# Fitting a minibinder to a NIPSNAP family protein

A surface that combines small hydrophobic patches, charged side chains and exposed backbone poses a chemical problem: a binder must cover the nonpolar parts while replacing the water it strips from the polar ones. Here that surface belongs to a NIPSNAP family protein from Micrococcales, and the binder has 91 residues.

Target sequence: MTFELRTYRSTPGRIDSLLARFRDHTDAIFATHGMVSLGYWVSDSDADTLIYVLRHDGDPALNWAAFQADPAWQAAKATSIEGGEIVADIQSIMMSPTDFSRAM

Starting binder: DSNVKEVKKAIKEVIKEAEKKSPREAVELYIDFLSEYVRLLAKSENPKDKKLYRKLAEILVKVDDQAESASYKYEEVARAGKKGLEEILSQ

Structure prediction before any mutation:
Amino acid sequence: MTFELRTYRSTPGRIDSLLARFRDHTDAIFATHGMVSLGYWVSDSDADTLIYVLRHDGDPALNWAAFQADPAWQAAKATSIEGGEIVADIQSIMMSPTDFSRAM
Amino acid sequence: DSNVKEVKKAIKEVIKEAEKKSPREAVELYIDFLSEYVRLLAKSENPKDKKLYRKLAEILVKVDDQAESASYKYEEVARAGKKGLEEILSQ
């Protein structure tokens, strides 16, 4: 299993639209591609920053390709940006658990 | 038995069409193209198709990630998509 830390910064004032896309579409679509979310957080110091952690069952690069090729994802993305872009920046850090992590 | 020749022909066609479009439209066209062929080739058991699948998958992830972020200009993303597809043609 491989873990991935994802940090999304919304475009100014668009954090609610970004959260809605994850809540209503992205999270469920992840689950169909071996991508299991462990949690979603908004930064207390920056209300436009969403942070989440994925567990990848399988190869993360292939999981992302399958997710991004999914027509359900492409439709959700297209709808979410009808009023303009909602994501300003995306960062990713691939992670391995330490031996003192609680079971995940 | 392999789809490589058909996909390479389609790559030439999508690059030609994308060059007639605005940068944003070119990126959308590349993502649509890559999404379609990644899905198609994922089903194939032919080893040449599997090799092509992995190359197209890598391009899709890069282009779609860059297009998602406002920190990349559409011109830059379109160039990355074209470059990745042209590298497939040279192999």
């Amino acid at each position: 299993m491989t873990f991935e830390l994802r940090t999304y910064r919304s475009t100014p004032g668009r954090i609610d639209s970004l959260l809605a896309r994850f809540r209503d579409h992205t999270d469920a679509i992840f689950a169909t591609h071996g991508m299991v979310s462990l949690g979603y957080w908004v930064s207390d110091s920056d209300a436009d920053t969403l942070i989440y952690v994925l567990r990848h069952d399988g190869d993360p690069a292939l999981n992302w390709a399958a997710f991004q090729a999914d027509p359900a994802w492409q439709a959700a993305k297209a709808t979410s940006i009808e009023g303009g872009e909602i994501v300003a920046d995306i960062q990713s850090i691939m992670m391995s658990p330490t031996d003192f992590s609680r079971a995940m | 038995d392999s789809n490589v020749k058909e996909v390479k022909k389609a790559i030439k066609e999508v690059i030609k069409e994308a060059e007639k479009k605005s940068p944003r439209e070119a990126v959308e066209l590349y993502i649509d193209f890559l999404s379609e062929y990644v899905r198609l080739l994922a089903k194939s058991e032919n080893p040449k198709d599997k090799k092509l699948y992995r190359k197209l998958a890598e391009i899709l992830v890069k282009v779609d990630d860059q297009a998602e972020s406002a920190s990349y200009k559409y011109e830059e993303v379109a160039r990355a998509g074209k470059k990745g597809l042209e590298e497939i043609l040279s192999q």

The binder's second and third helices lie against a helical stretch of the target around Ala65 and Ala69, and the following loop hydrogen-bonds to the backbone of target Val87 and Ala88. All structures and binding changes come from a computational model, and none is measured. Each step mutates the baseline, meaning the best design so far.

## K50R/E68D

Placed in the starting design, K50R/E68D seems favorable to predicted binding and becomes the baseline. Both positions lie in helix 3, but residue 50 makes no steady target contact as lysine or arginine. The shorter Asp68 keeps the salt bridge to target Arg21 and trades contact with Val87 and Ile90 for Lys77. An acid near two basic residues plausibly helps, although neither mutation is tested alone.

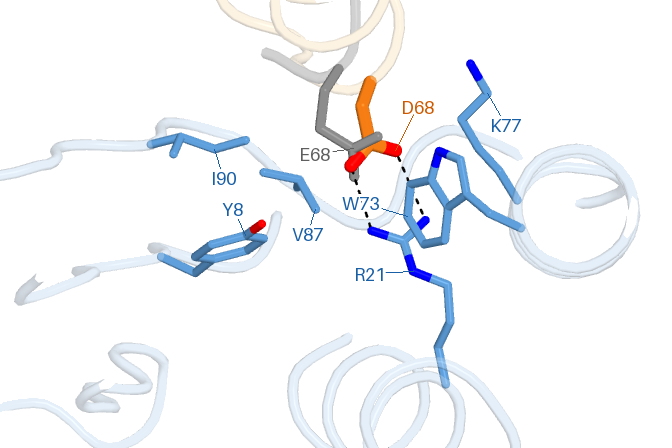
E68D near target Arg21, Lys77, Val87 and Ile90, with the old side chain gray, the new one orange and target residues blue. These views use one predicted model apiece and draw its polar contacts as dashes; a bond that most other predictions lack is treated as absent in the text.

## R24W/S71Y

The predicted effect of R24W/S71Y is strongly unfavorable. Binder Arg24, in helix 2, has no steady target contact, whereas loop residue Ser71 makes two hydrogen bonds to the backbone of target Ala88. With both aromatics present, the binder cannot be reliably placed, and the cause is unresolved.

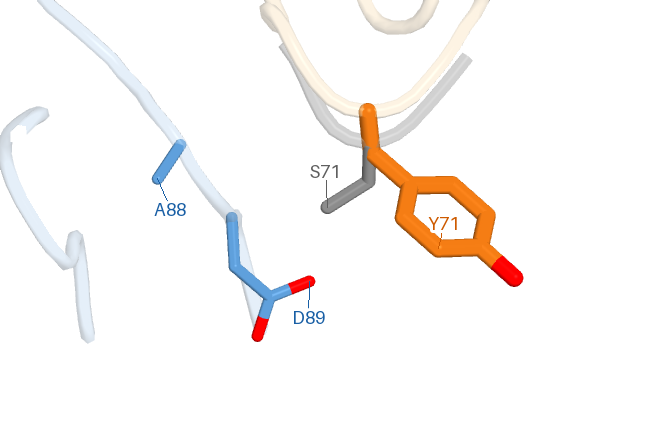
S71Y beside target Ala88 and Asp89.

## L60S/S71L

Against the baseline, L60S/S71L computes as sharply negative for binding. Serine removes the helix 3 leucine that covers target Gln68 and Ala69, while Leu71 lacks the hydroxyl that bonds to Ala88. Either loss could matter, and no dependable pose emerges.

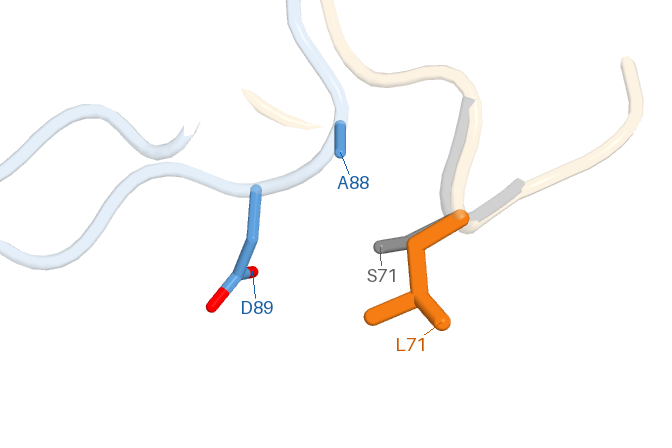
S71L beside target Ala88 and Asp89.

## A70M

A70M leaves the modelled hold on the target much looser. This loop residue keeps its backbone bond to target Val87 and its contact with Glu85, and methionine also reaches Thr11. Binder Tyr74 gains a hydrogen bond to Glu85, but binder Arg39 stops resting against target Ala69. The larger side chain may shift the binder's seating, so added contacts need not help.

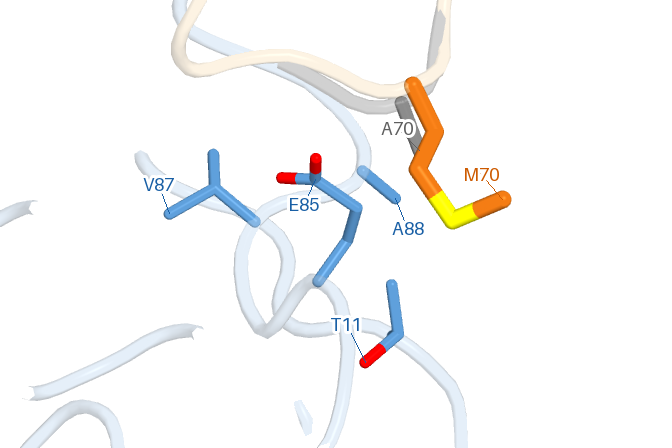
A70M among target Thr11, Glu85, Val87 and Ala88.

## R54W

R54W appears highly unfavorable to predicted binding. In the baseline, this helix 3 arginine pairs with target Asp59 and lies against Leu62. The variant's position is uncertain, but tryptophan cannot supply the charge, which suggests that the salt bridge matters or the ring fits poorly.

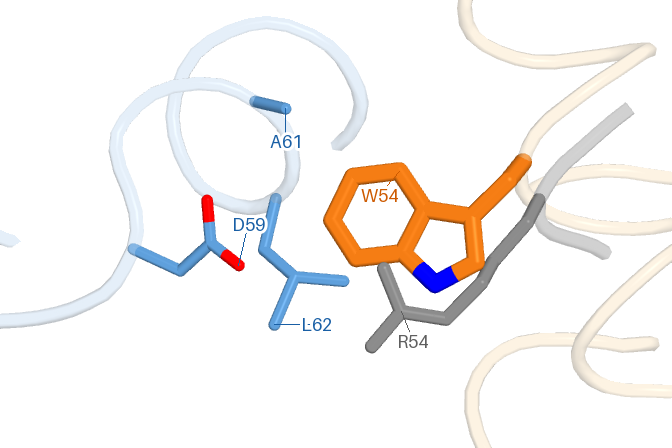
R54W near target Asp59, Ala61 and Leu62.

## A57W/S71Y

For A57W/S71Y, the expected effect on binding is very unfavorable. Binder Ala57, in helix 3, only grazes target Ala65, and Tyr71 again replaces the serine bonded to Ala88. No reliable complex forms in the model. Crowding between the helices is plausible, but cannot be separated from the loop mutation.

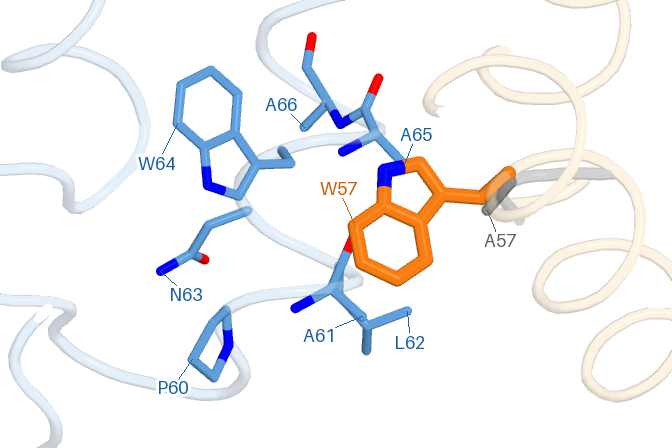
A57W laid onto the earlier design's pose, near target Leu62, Trp64 and Ala65.

## D65E

The computed outcome of D65E is positive for binding, and it joins the baseline. In helix 3, Asp65 hydrogen-bonds to target Gln68, whereas Glu65 forms a salt bridge with Arg6 and touches Ile90. One extra methylene apparently brings the same charge within reach of a complementary partner.

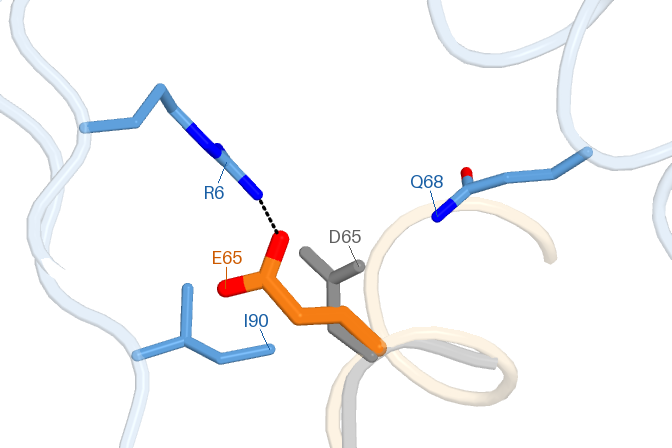
D65E among target Arg6, Gln68 and Ile90.

## S69W

S69W greatly loosens the predicted hold. Binder Ser69, in the loop, hydrogen-bonds to the backbone of target Ala88. Tryptophan instead lies against Asp89 and Ile90, and binder Asp68 gains contact with Val87, but Ser71 also loses both bonds to Ala88. The ring probably pries the loop from the target strand.

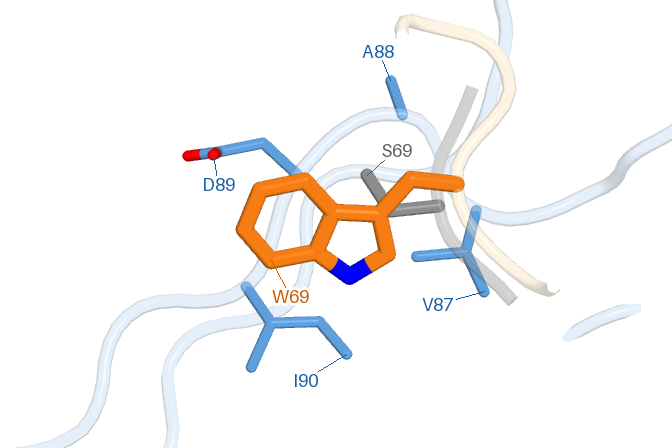
S69W beside target Val87, Ala88, Asp89 and Ile90.

## S69A

In the model, S69A seems inconsequential for binding, so serine stays. Alanine gives up the hydrogen bond and only brushes target Val87, Ala88 and Asp89, while binder Asp68 again meets Val87. Ser71 keeps its bonds. The Ser69 hydroxyl thus looks dispensable, pointing to bulk as the problem with tryptophan.

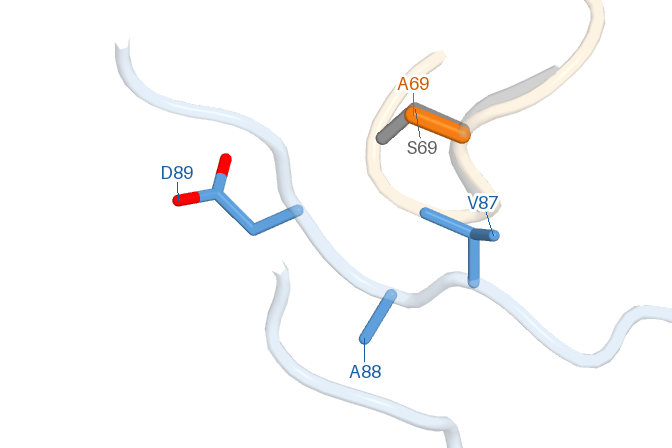
S69A beside target Val87, Ala88 and Asp89.

## S35N/D68F

The predicted effect of S35N/D68F is heavily unfavorable. Asparagine enlarges a helix 2 serine that sits against target Ala69, and phenylalanine removes the acid beside Arg21 and Lys77. Losing that charge is a reasonable suspect, but the pose is unresolved and either mutation could be responsible.

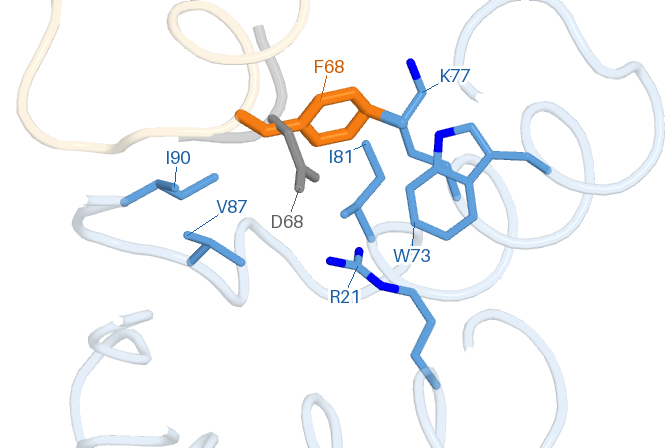
D68F near target Arg21, Trp73, Lys77 and Val87.

## D64S

D64S computes as positive for binding and is carried forward. In helix 3, Asp64 hydrogen-bonds to target Gln68, Trp73 and Gln74 and pairs with Lys77. Serine retains only close contact with Gln68. Binder Ser35 gains a bond to Gln74 and Asp68 touches Val87, while binder Val38 and Arg39 lose some contact around target Ala69. These changes do not readily explain the gain, though partly burying a carboxylate may cost more than its bonds repay.

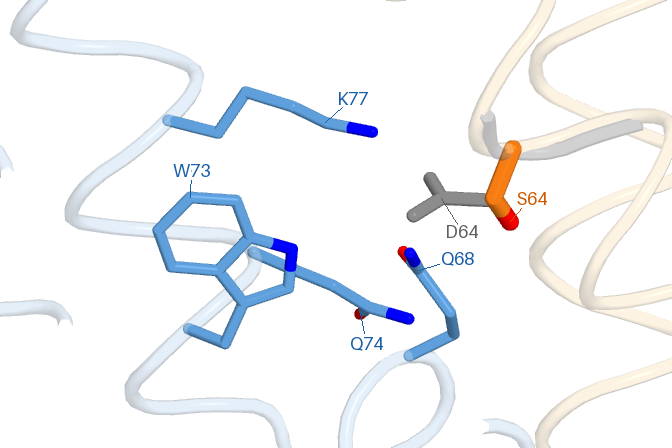
D64S among target Gln68, Trp73, Gln74 and Lys77.

## Y53L/A67S

Y53L/A67S tightens the modelled hold and enters the baseline. Both mutations lie in helix 3. Leu53 covers target Leu62, as tyrosine does, with a smaller aliphatic surface. Ser67 adds a hydrogen bond to target Lys77 where alanine has no steady contact, while binder Asp68 leaves Val87. Either mutation could supply the benefit.

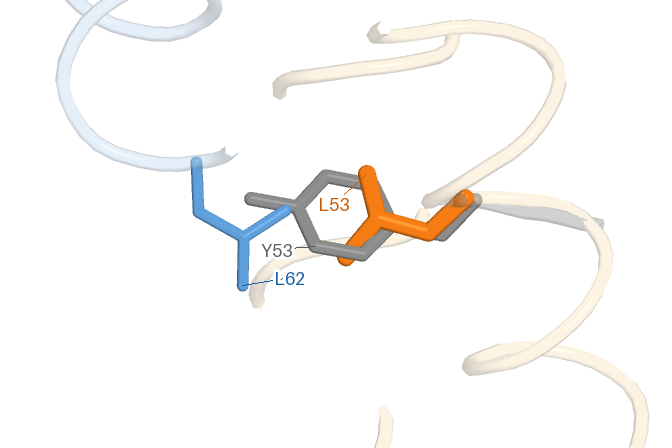
Y53L against target Leu62.

## I31W/S35M

I31W/S35M seems severely unfavorable to predicted binding. In helix 2, Ile31 lightly contacts target Gln74 and Lys77, and Ser35 touches Ala69 and bonds to Gln74. The pair adds bulk and removes a hydroxyl, which may spoil a close fit, but the model gives no trustworthy placement.

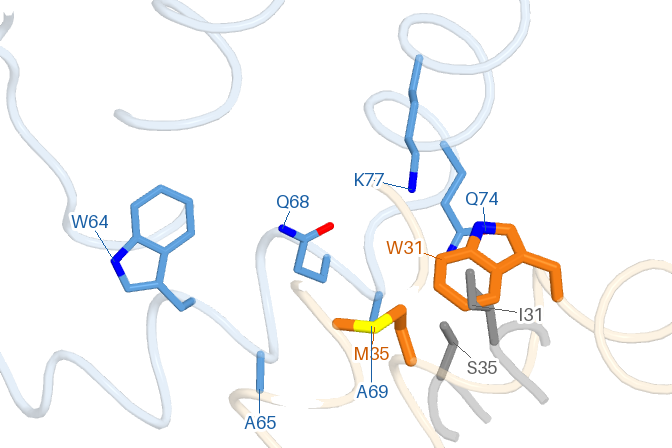
I31W/S35M laid onto the earlier design's pose, near target Gln68, Ala69, Gln74 and Lys77.

## S67Q/S69I

The expected effect of S67Q/S69I is essentially null, and the baseline stands. Binder Gln67 preserves the bond to target Lys77. Ile69 exchanges the bond to Ala88 for contact with Ile90, Ser71 loses its side-chain bond to Ala88, and Asp68 touches Val87. Nonpolar contact may offset the polar losses.

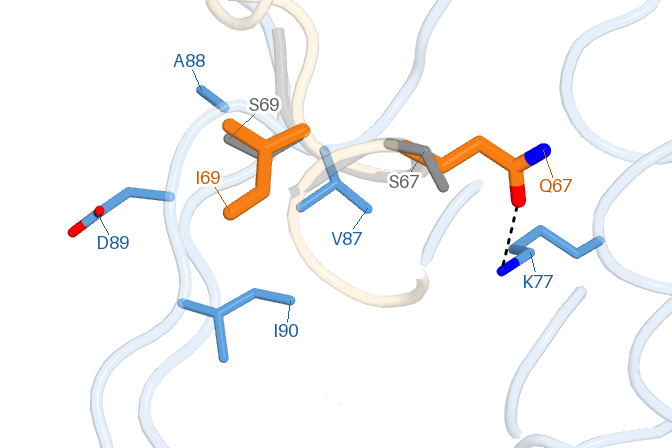
S67Q/S69I near target Lys77, Ala88 and Ile90.

## R24W

Alone, R24W computes as strongly negative for binding, with no credible pose. Binder Arg24 has no steady target partner, so contacts do not explain this. The earlier R24W/S71Y result therefore cannot be assigned to Tyr71.

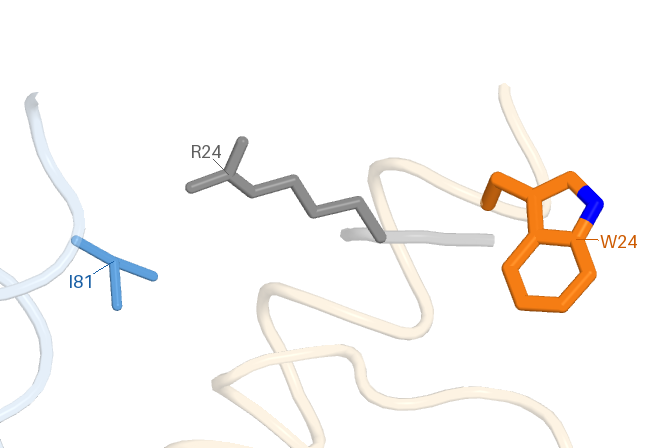
R24W laid onto the earlier design's pose, near target Ile81.

## S67H/D68E

S67H/D68E leaves the predicted hold about as it was and is not retained. Binder His67 still bonds to target Lys77, and Glu68 keeps Arg21 and Lys77 while adding Val87. In this setting, either acid length appears acceptable.

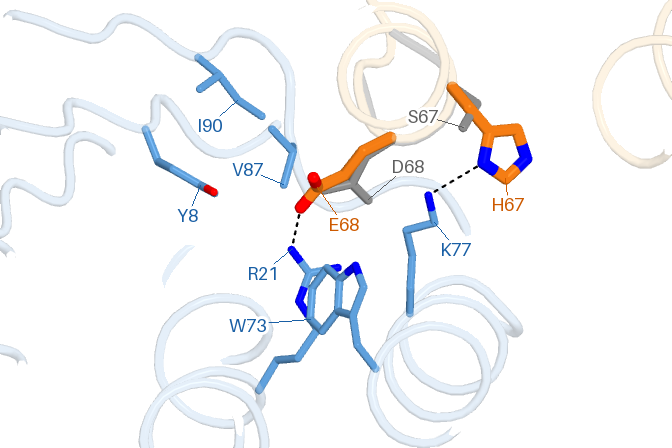
S67H/D68E near target Arg21, Lys77 and Val87.

## R24L/S69L

R24L/S69L appears inconsequential for modelled binding, so the baseline is unchanged. Binder Leu24 makes no steady contact, suggesting that the tryptophan result reflects the ring more than the lost charge. Leu69 gives up the bond to target Ala88 and lies against Val87, Asp89 and Ile90. As with isoleucine, Ser71 loses its side-chain bond to Ala88.

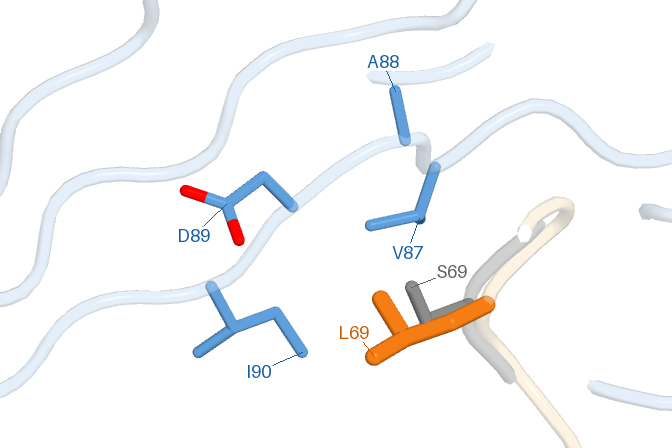
S69L beside target Val87, Ala88, Asp89 and Ile90.

## What the target asks of a binder

The best design carries K50R/Y53L/D64S/D65E/A67S/E68D. Its interface is modelled with confidence, and its predicted binding is far better than that of the starting design.

Final binder: DSNVKEVKKAIKEVIKEAEKKSPREAVELYIDFLSEYVRLLAKSENPKDRKLLRKLAEILVKVSEQSDSASYKYEEVARAGKKGLEEILSQ

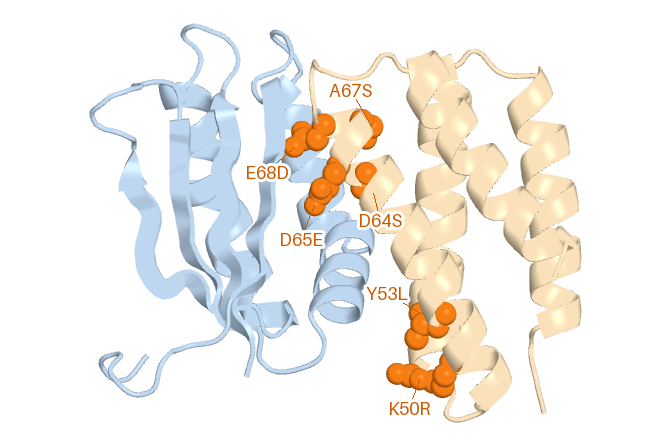
The final complex, with the target pale blue, the binder pale orange and side chains that differ from the start as orange spheres.

The predictions favor complementary charges along helix 3: Arg54 for target Asp59, Glu65 for Arg6, and an acid at 68 for Arg21 and Lys77. They prefer serine to aspartate at binder position 64, and accept serine, glutamine or histidine at 67 as a partner for Lys77. Binder Leu53, Leu60 and Val61 provide nonpolar cover from target Leu62 to Ala69, while Ser35 and Arg39 bond to target Gln74 and the Ala69 backbone.

In the loop, the predictions favor keeping Ala70 and Ser71 against the backbone of target Val87 and Ala88, although position 71 is never varied alone. Position 69 accepts small or aliphatic residues. The clearest things to avoid are tryptophan at 24, 54 or 69 and methionine at 70. Added bulk at 31, 35, 57 or 71, serine at 60 and phenylalanine at 68 are also suspect, but only on the evidence of paired mutations.